The chemical problem at this site is how to hold a surface rich in charged and polar groups. The target, a DUF7344 domain-containing protein from Halobacteriales, presents arginines interspersed with carboxylates across loops, strands and helices. A binder has to make up for the water it strips from these groups, with few large hydrophobic side chains to help.

Target sequence: MSDVSLDSTDGRSGTDSPDAAPPVTPDTAFAALADQRRRIVATALREHTGDTMAIEALVDYVVSQGAPSGSTRRHAHTSIADVELPKLDDWSLVEYDSARKTVRYVASPLVEGLLAQITEHDDR

Starting antibody Fv: VH: QVQLVQSGAEVKKPGASVKVSCKVSGYTFIGLLIHWVRQAPGKGLEWMGGFRVGSGRRIYAQKFQGRVTMTEDTSTDTAYMELSSLRSEDTAVYYCATLSTIISSSLNKGPWGRGTLVTVSS VL: QSALTQPPSASGSPGQSVTISCTGTSSDIGGYYDVSWYQQHPGKAPKLMIYEVNKRPSGVPDRFSGSKSGNTASLTVSGLQAEDEADYYCSSYASSDSPVVFGTGTKVTVL

Computed backbone of the complex, before any changes:
């Protein structure tokens, strides 16, 4: 950005804070990554190169990684949409818009480091 | 504040390669979504490819498959785009950008580098 | 993936409104809420004006607004000012193989 320390966008209304999440604590990172399904969700979001990911695409990915199709997909959808994404949102690891059925990945250095180590070991 | 600082302009001959750098400061580099976009003189924006820093996945626009490589160096918080087998049609300004990605530690949203002019001439 | 279609130009007098269309398909504009609009002044990098169809980054005036209906997204610039004279590009998510597609661009002229 060519913006310097001076605010060249002008329209920044001093009342608008970025929706910045607090840093993820170690306890939160370990809780988030303790569950295999949540690790698969995090991996999908990390590998997604669009700004947001549709929940249907995320569910498809999770099912492809270790669940049979059919009724399992419907249960995975409900679990992801109603339980896992709300938890990840509360932990500030994603931004979940349930009305638009989209999720945005929120980078966390601690979570990224842990996922990289887990992925490396899983490939062995 | 988040900044994307790109390397300087380059003049290249057809058949050569160019490697453009994009140093990120003011935000955590790992996990950041980086895209490369070019713009030929008088033309529109053309997406070349992108990746999330630290992931193994690279997505390249089909037009550039086989000629473009995007890499990162997490020790210097720098992303790179290398384009090989240059032609005169590759003359353009090359941008690194986060596009609409939210950067939670900053008031900046979707920052772009200032661009790197690459001129390919015989 | 074909570029999103925008009119090549649009114009208005100061104080008027200009609306720019961005037409894609059910596979991009129609299927996703990842629609953005960029403003580009000559010689400058693009600047994000709208993301996620209708959200404004901090610092973008509320006279810039976005919407979509079906396969067409729209940017409206109300209360047109001289500094709004620029090129405007839309973008959308298209697929995992092509996560970004840009529109063809619209030159806005303030009369």
């Amino acid at each position: 950005m060519s913006d310097v320390s001076l605010d060249s966008t002008d329209g920044r209304s001093g009342t608008d804070s970025p929706d910045a999440a607090p840093p993820v604590t170690p306890d939160t990172a370990f809780a988030a990554l303790a569950d295999q399904r949540r690790r698969i969700v995090a991996t999908a979001l990390r590998e997604h190169t669009g700004d947001t990911m549709a929940i249907e695409a995320l569910v498809d990915y999770v099912v492809s990684q270790g669940a049979p199709s059919g009724s399992t997909r419907r249960h995975a959808h409900t679990s992801i949409a109603d339980v896992e994404l709300p938890k990840l949102d509360d932990w500030s690891l994603v931004e979940y818009d349930s009305a638009r059925k989209t999720v945005r990945y929120v980078a966390s250095p601690l979570v990224e480091g842990l996922l990289a180590q887990i992925t490396e070991h899983d490939d062995r | 504040q988040v900044q994307l600082v790109q390397s300087g302009a380059e003049v290249k001959k057809p058949g050569a390669s160019v490697k453009v750098s994009c140093k990120v400061s003011g935000y955590t580099f790992i996990g950041l979504l980086i895209h490369w976009v070019r713009q030929a003189p008088g033309k529109g924006l053309e997406w070349m490819g992108g990746f999330r820093v630290g992931s193994g996945r690279r997505i390249y626009a089909q037009k550039f498959q086989g000629r473009v490589t995007m890499t990162e160096d997490t020790s210097t918080d720098t992303a790179y785009m290398e384009l090989s087998s240059l032609r005169s049609e590759d003359t353009a300004v090359y941008y690194c950008a986060t596009l609409s990605t939210i950067i939670s530690s900053s008031l900046n949203k979707g920052p772009w580098g200032r661009g790197t002019l690459v001129t390919v001439s015989s | 993936q074909s570029a999103l279609t925008q009119p090549p130009s649009a114009s208005g007098s100061p104080g008027q409104s200009v609306t720019i269309s961005c037409t894609g398909t059910s596979s991009d504009i129609g299927g996703y809420y990842d629609v953005s609009w960029y403003q580009q002044h000559p010689g400058k990098a693009p600047k994000l004006m709208i993301y996620e169809v209708n959200k404004r980054p901090s610092g973008v005036p509320d006279r810039f607004s976005g919407s979509k209906s079906g396969n067409t997204a729209s940017l409206t610039v109300s209360g047109l000012q001289a500094e709004d004279e620029a090129d405007y590009y839309c973008s959308s998510y298209a697929s995992s193989d092509s996560p970004v597609v840009f529109g063809t661009g619209t030159k806005v002229t303030v009369l």

Structures and binding changes alike come from computational prediction, not measurement. Binder residues carry H: for the heavy chain or L: for the light chain, and target residues have no prefix. Numbering is sequential along each chain. Each design is built on, and compared with, the best one so far, called the template.

At the start, the target loop from His48 to Thr52 meets both chains, with H:Leu33, H:Ile59 and L:Pro99 gathered around Thr49. H:Arg52 hydrogen-bonds to the backbone of Arg46 and His48, and CDR-H1 rests against Pro109 and Glu112. The light chain holds Arg100 and forms a salt bridge from L:Glu52 to Arg104.

## Design 1: H:Y27K, H:G50E and L:S58N

Together, H:Y27K, H:G50E and L:S58N are predicted to destabilize the complex severely. In the template, H:Tyr27 grazes Ala107, H:Gly50 just reaches Thr49, and L:Ser58 brushes Gly11 and Asp16. The variant cannot be placed reliably, so its contacts are unknown. A glutamate in place of glycine could crowd the residues around Thr49, but the effects of the three replacements cannot be separated.

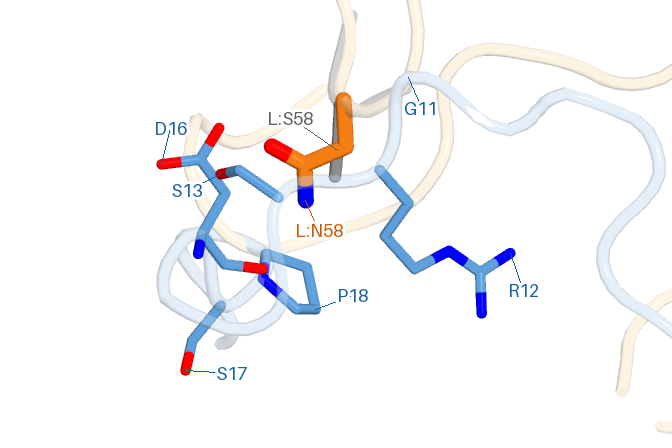
L:S58N laid onto the template's pose, with the old side chain gray, the new one orange, and target residues including Gly11 and Asp16 blue. Only one of the repeated predictions is pictured each time, with dashes for its possible hydrogen bonds; the description keeps to bonds found in a majority of the models.

## Design 2: H:T101I

The CDR-H3 replacement H:T101I is predicted to boost binding. The threonine only skims Asp51, whereas the isoleucine lies against Arg104, whose hydrocarbon stem plausibly suits a nonpolar neighbour. The pose also shifts: H:Ile103 meets Glu95, and L:Asp34 settles against Asp51 and hydrogen-bonds to the Thr52 backbone. Meanwhile H:Ile102 leaves Arg104, H:Ser100 loses its bond to Asp51, and L:Glu52 moves away from the like charge of Asp97. The gain may come from this whole rearrangement, and the design becomes the template.

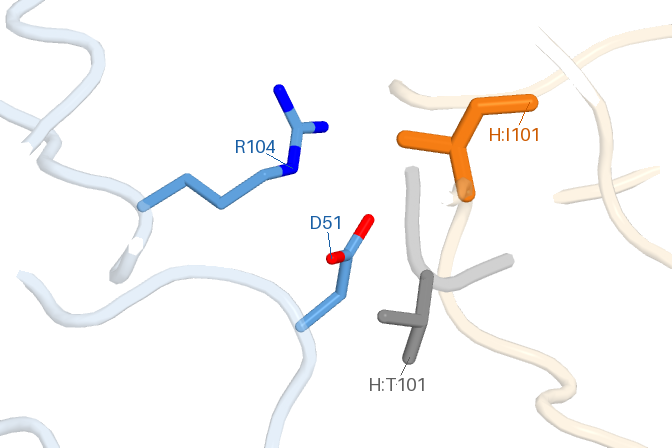
H:T101I with target residues Asp51 and Arg104.

## Design 3: H:I102P

H:I102P is predicted to be strongly deleterious. H:Ile102 has no persistent contact in the template, yet with proline there is no dependable pose, so the loss of a side-chain contact does not explain the result. Proline restricts the backbone and removes an amide hydrogen, which may distort the loop that presents H:Ile101 to Arg104.

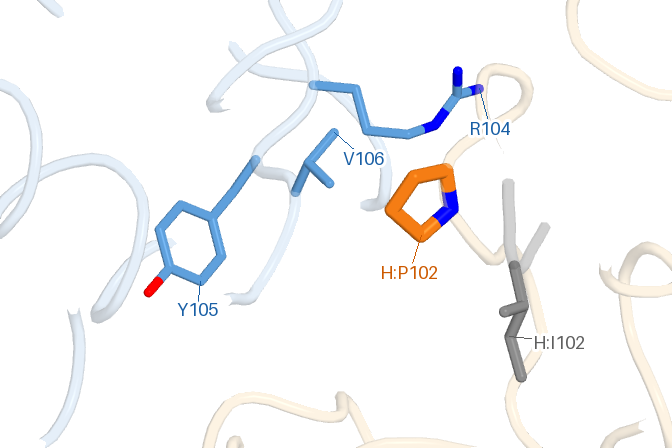
H:I102P laid onto the template's pose, beside target residues Arg104, Tyr105 and Val106.

## Design 4: H:I30L, H:L107K and L:P99Q

Combining H:I30L, H:L107K and L:P99Q is predicted to stabilize the complex, and all three enter the template. H:Leu30 rests on Glu112 as the isoleucine does. H:Lys107 comes just within reach of Asp19, a possible weak attraction where leucine has no lasting contact, while L:Gln99 gives up the proline's contact with Thr49. In the shifted pose, H:Arg52 gains a hydrogen bond to the Gly50 backbone and L:Tyr93 parts from His48. No single replacement can be given the credit.

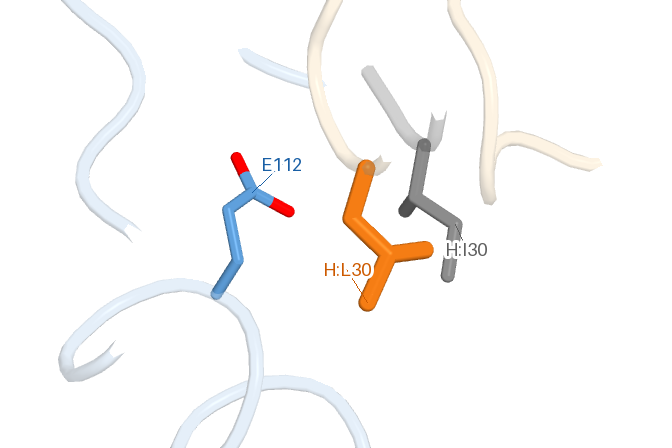
H:I30L with target residue Glu112.

## Design 5: H:G31D

In CDR-H1, H:G31D is predicted to diminish binding sharply. The glycine sits in glancing contact with Tyr105, Ala107 and Glu112, and the aspartate variant has no trustworthy pose. There is probably little room for a side chain here, and a carboxylate near Glu112 could add repulsion.

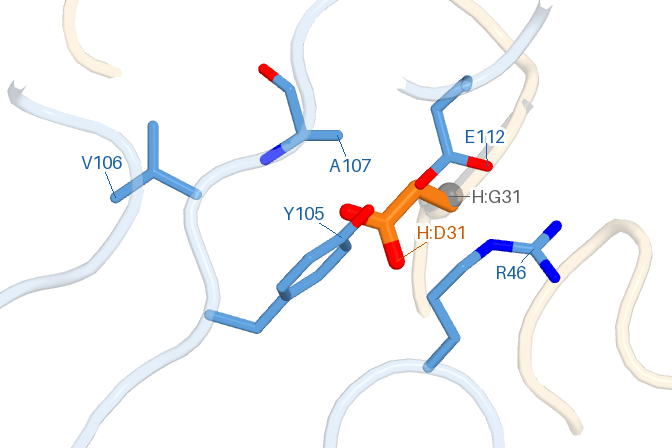
H:G31D laid onto the template's pose, with target residues including Tyr105, Ala107 and Glu112.

## Design 6: H:S106Y

H:S106Y is predicted to be essentially neutral, and the template keeps its serine. That serine lightly touches Asp19, while the tyrosine lies against Arg12 and hydrogen-bonds to it. Both partners belong to the target's N-terminal stretch. If that stretch is flexible, the cost of ordering it could cancel the value of the new contacts.

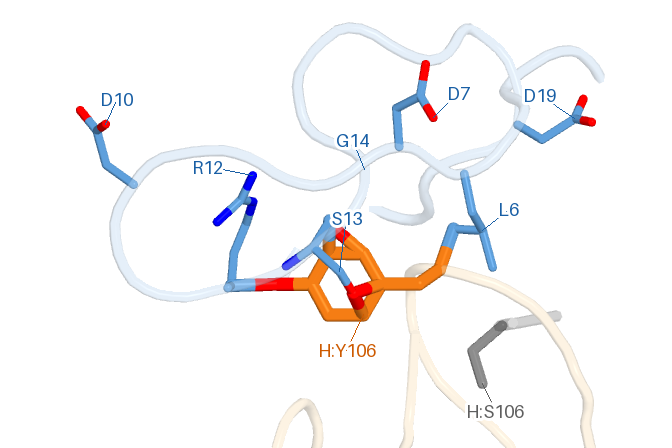
H:S106Y with N-terminal target residues including Arg12 and Asp19.

## Design 7: H:I103D

The replacement H:I103D is predicted to be beneficial and is carried forward. Isoleucine and aspartate both sit against Val106. Elsewhere, Gly50 loses its contact with H:Leu33 and its backbone hydrogen bond from H:Arg52, so the contacts do not account for the gain. Aspartate may suit the polar surroundings near Arg104 better, although Glu95 is also nearby and no new salt bridge appears.

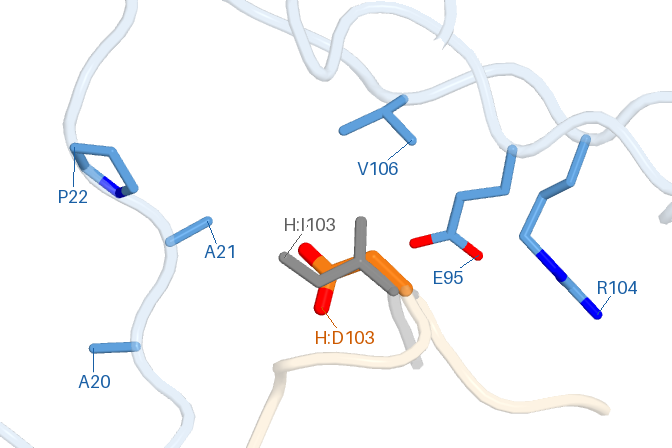
H:I103D with target residues including Glu95, Arg104 and Val106.

## Design 8: H:G31N

H:G31N is predicted to destabilize the complex greatly. Where glycine only skirts the surface, asparagine presses on Val106 and Ala107 and hydrogen-bonds to the Ala107 backbone, but the binder adopts a different pose. Since neutral asparagine and charged aspartate both fare badly, charge alone is an unlikely cause. The template's pose more probably depends on glycine's small size or backbone freedom.

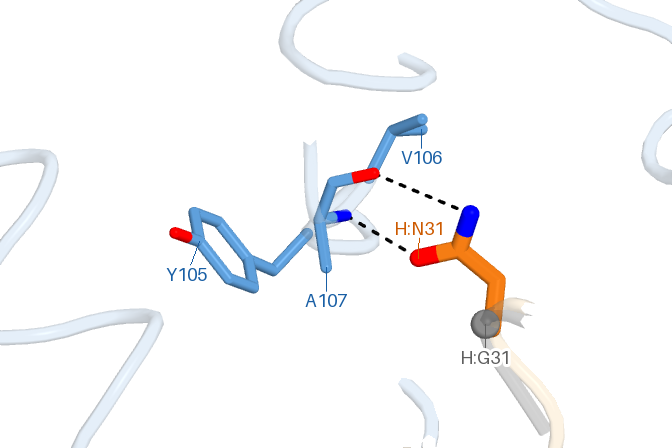
H:G31N, with the template laid onto the new pose, beside target residues Tyr105, Val106 and Ala107.

## Design 9: H:S55E

In CDR-H2, H:S55E is predicted to be highly deleterious. The serine lies at the fringe of Arg46 and Glu47, and no reliable arrangement emerges for the glutamate variant. Pairing with Arg46 is conceivable, but the longer acidic side chain may instead repel Glu47 or disturb the hydrogen bonds that H:Arg52 and H:Gly54 make to Arg46.

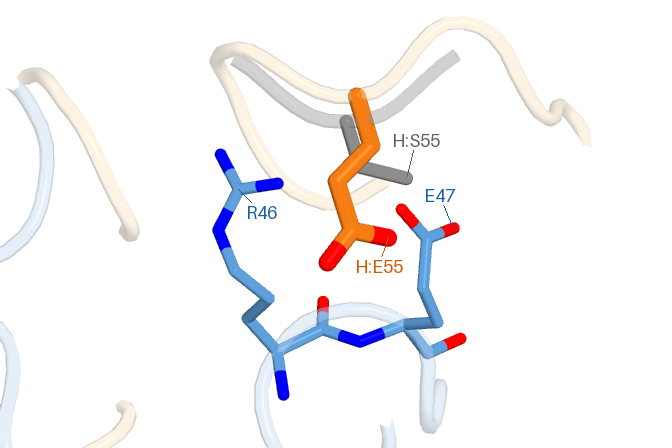
H:S55E laid onto the template's pose, next to target residues Arg46 and Glu47.

## Design 10: H:L30N

H:L30N is predicted to leave binding about the same, so leucine stays. Asparagine leans on Glu112 just as leucine and isoleucine do. This contact seems to accept a medium-sized side chain whether polar or nonpolar, in contrast to the sensitive glycine next door.

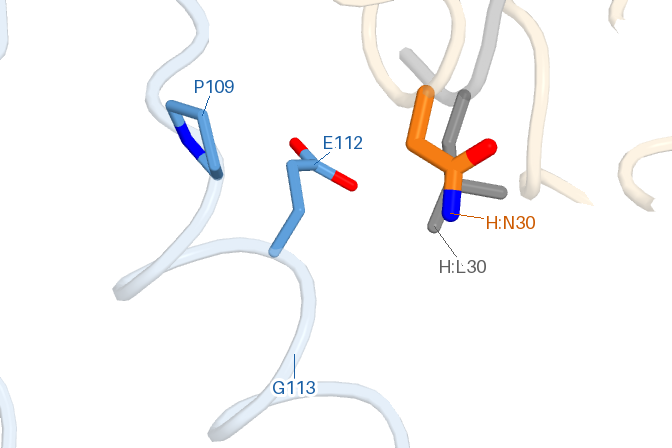
H:L30N with target residues Pro109, Glu112 and Gly113.

## Design 11: H:Y27S

The replacement H:Y27S is predicted to diminish binding. Serine loses the tyrosine's marginal contact with Ala107. Elsewhere, H:Arg52 regains its bond to the Gly50 backbone and H:Ser55 meets Glu47, while L:Glu52 approaches the like charge of Asp51. So faint a lost contact suggests an indirect effect: an aromatic residue here often supports the fold of CDR-H1, and its removal could also have contributed in design 1.

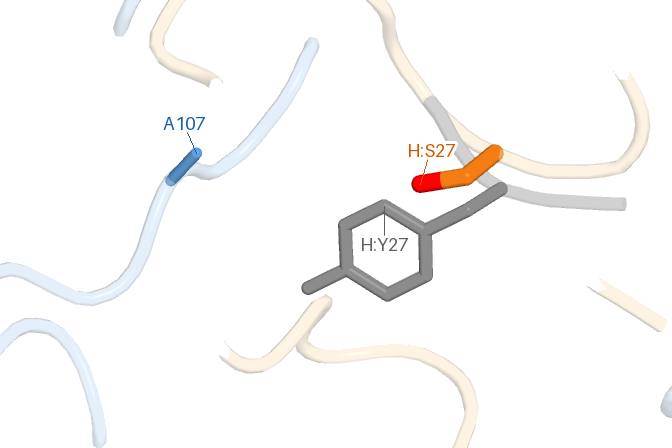
H:Y27S with target residue Ala107.

## Design 12: H:I101K

H:I101K is predicted to destabilize the complex markedly. Lysine preserves this position's backbone hydrogen bond to Arg104 but loses the isoleucine's packing against it. H:Ser106 gains a bond to Asp19, while H:Arg52 releases the His48 backbone and L:Glu52 nears Asp97. With isoleucine preferred over both threonine and lysine, the likely need is nonpolar cover for Arg104, beside which another positive charge would be costly.

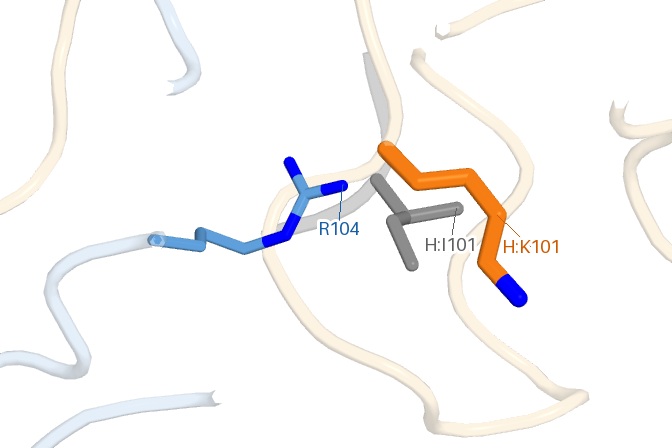
H:I101K with target residue Arg104.

## Design 13: L:Y33G

In CDR-L1, L:Y33G is predicted to be deleterious. The tyrosine lies against Arg100, and glycine offers no sustained contact in its place. L:Tyr93 picks up Thr49, while L:Glu52 again approaches Asp97. Aromatic rings are good partners for arginine, so losing this one is the simplest explanation, though glycine may also loosen the loop.

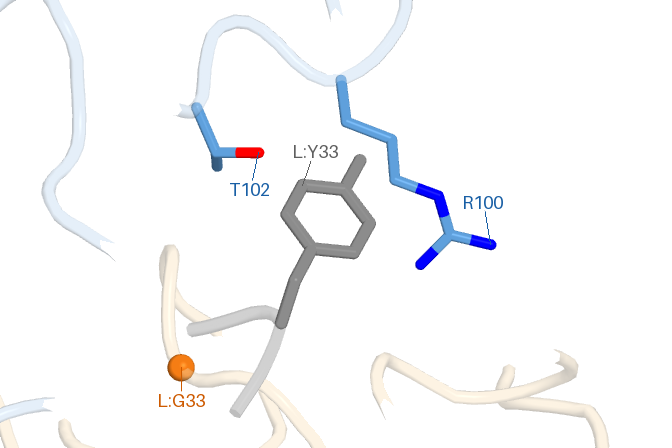
L:Y33G with target residues Arg100 and Thr102.

## Design 14: H:S104H, L:V53Q and L:N54E

Made together, H:S104H, L:V53Q and L:N54E are predicted to diminish binding drastically. In the template, H:Ser104 hydrogen-bonds to Glu95 through both backbone and side chain, L:Val53 brushes Arg100, and L:Asn54 hydrogen-bonds to that arginine. The variant's pose is too uncertain to interpret. Histidine may not fit where the small hydroxyl does, and glutamate may be too long to reproduce the asparagine's bond despite its complementary charge, but any of the three could be responsible.

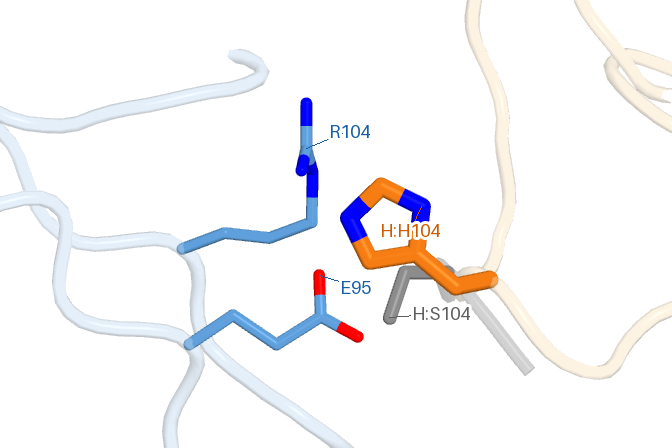
H:S104H with target residues Glu95 and Arg104.

## The final design

Design 7 is the best overall. It carries H:I30L, H:T101I, H:I103D, H:L107K and L:P99Q, which together are predicted to stabilize the complex greatly relative to the start, and its interface is modelled with confidence.

Final sequence: VH: QVQLVQSGAEVKKPGASVKVSCKVSGYTFLGLLIHWVRQAPGKGLEWMGGFRVGSGRRIYAQKFQGRVTMTEDTSTDTAYMELSSLRSEDTAVYYCATLSIIDSSSKNKGPWGRGTLVTVSS VL: QSALTQPPSASGSPGQSVTISCTGTSSDIGGYYDVSWYQQHPGKAPKLMIYEVNKRPSGVPDRFSGSKSGNTASLTVSGLQAEDEADYYCSSYASSDSQVVFGTGTKVTVL

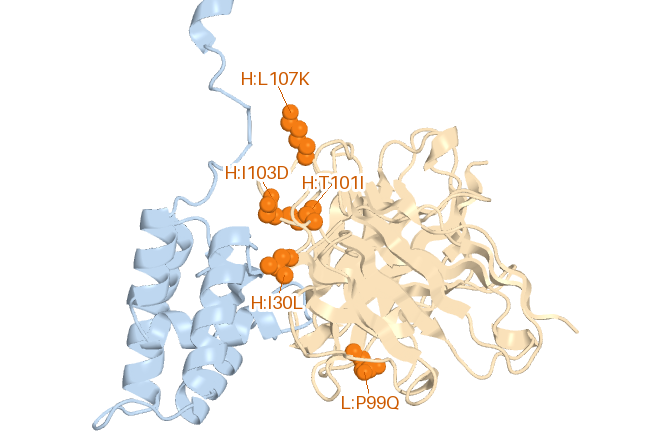
The whole final complex, with the target pale blue, the binder pale orange, and side chains that differ from the start as orange spheres.

## What this target wants

The predictions favor a binder that combines packing and hydrogen bonds at the target's arginines. Arg104 takes nonpolar H:Ile101, a hydrogen bond from H:Ser100 and a salt bridge from L:Glu52. Arg100 takes aromatic L:Tyr33 and the amide of L:Asn54. In CDR-H3, aspartate is preferred to isoleucine at H:103, and the small H:Ser104 bonds to Glu95. The stretch from Arg46 to Thr52 is held by hydrogen bonds from H:Arg52 and L:Asp34 and by packing from H:Leu33, H:Ile59 and L:Tyr93, although none of these is tested by replacement.

The predictions also favor keeping glycine at H:31, tyrosine at H:27 and serine at H:55, however slight their contacts, while H:30 and H:106 are more forgiving. They argue against proline at H:102, positive charge at H:101, and acidic side chains at H:31 or H:55, where the target has carboxylates of its own.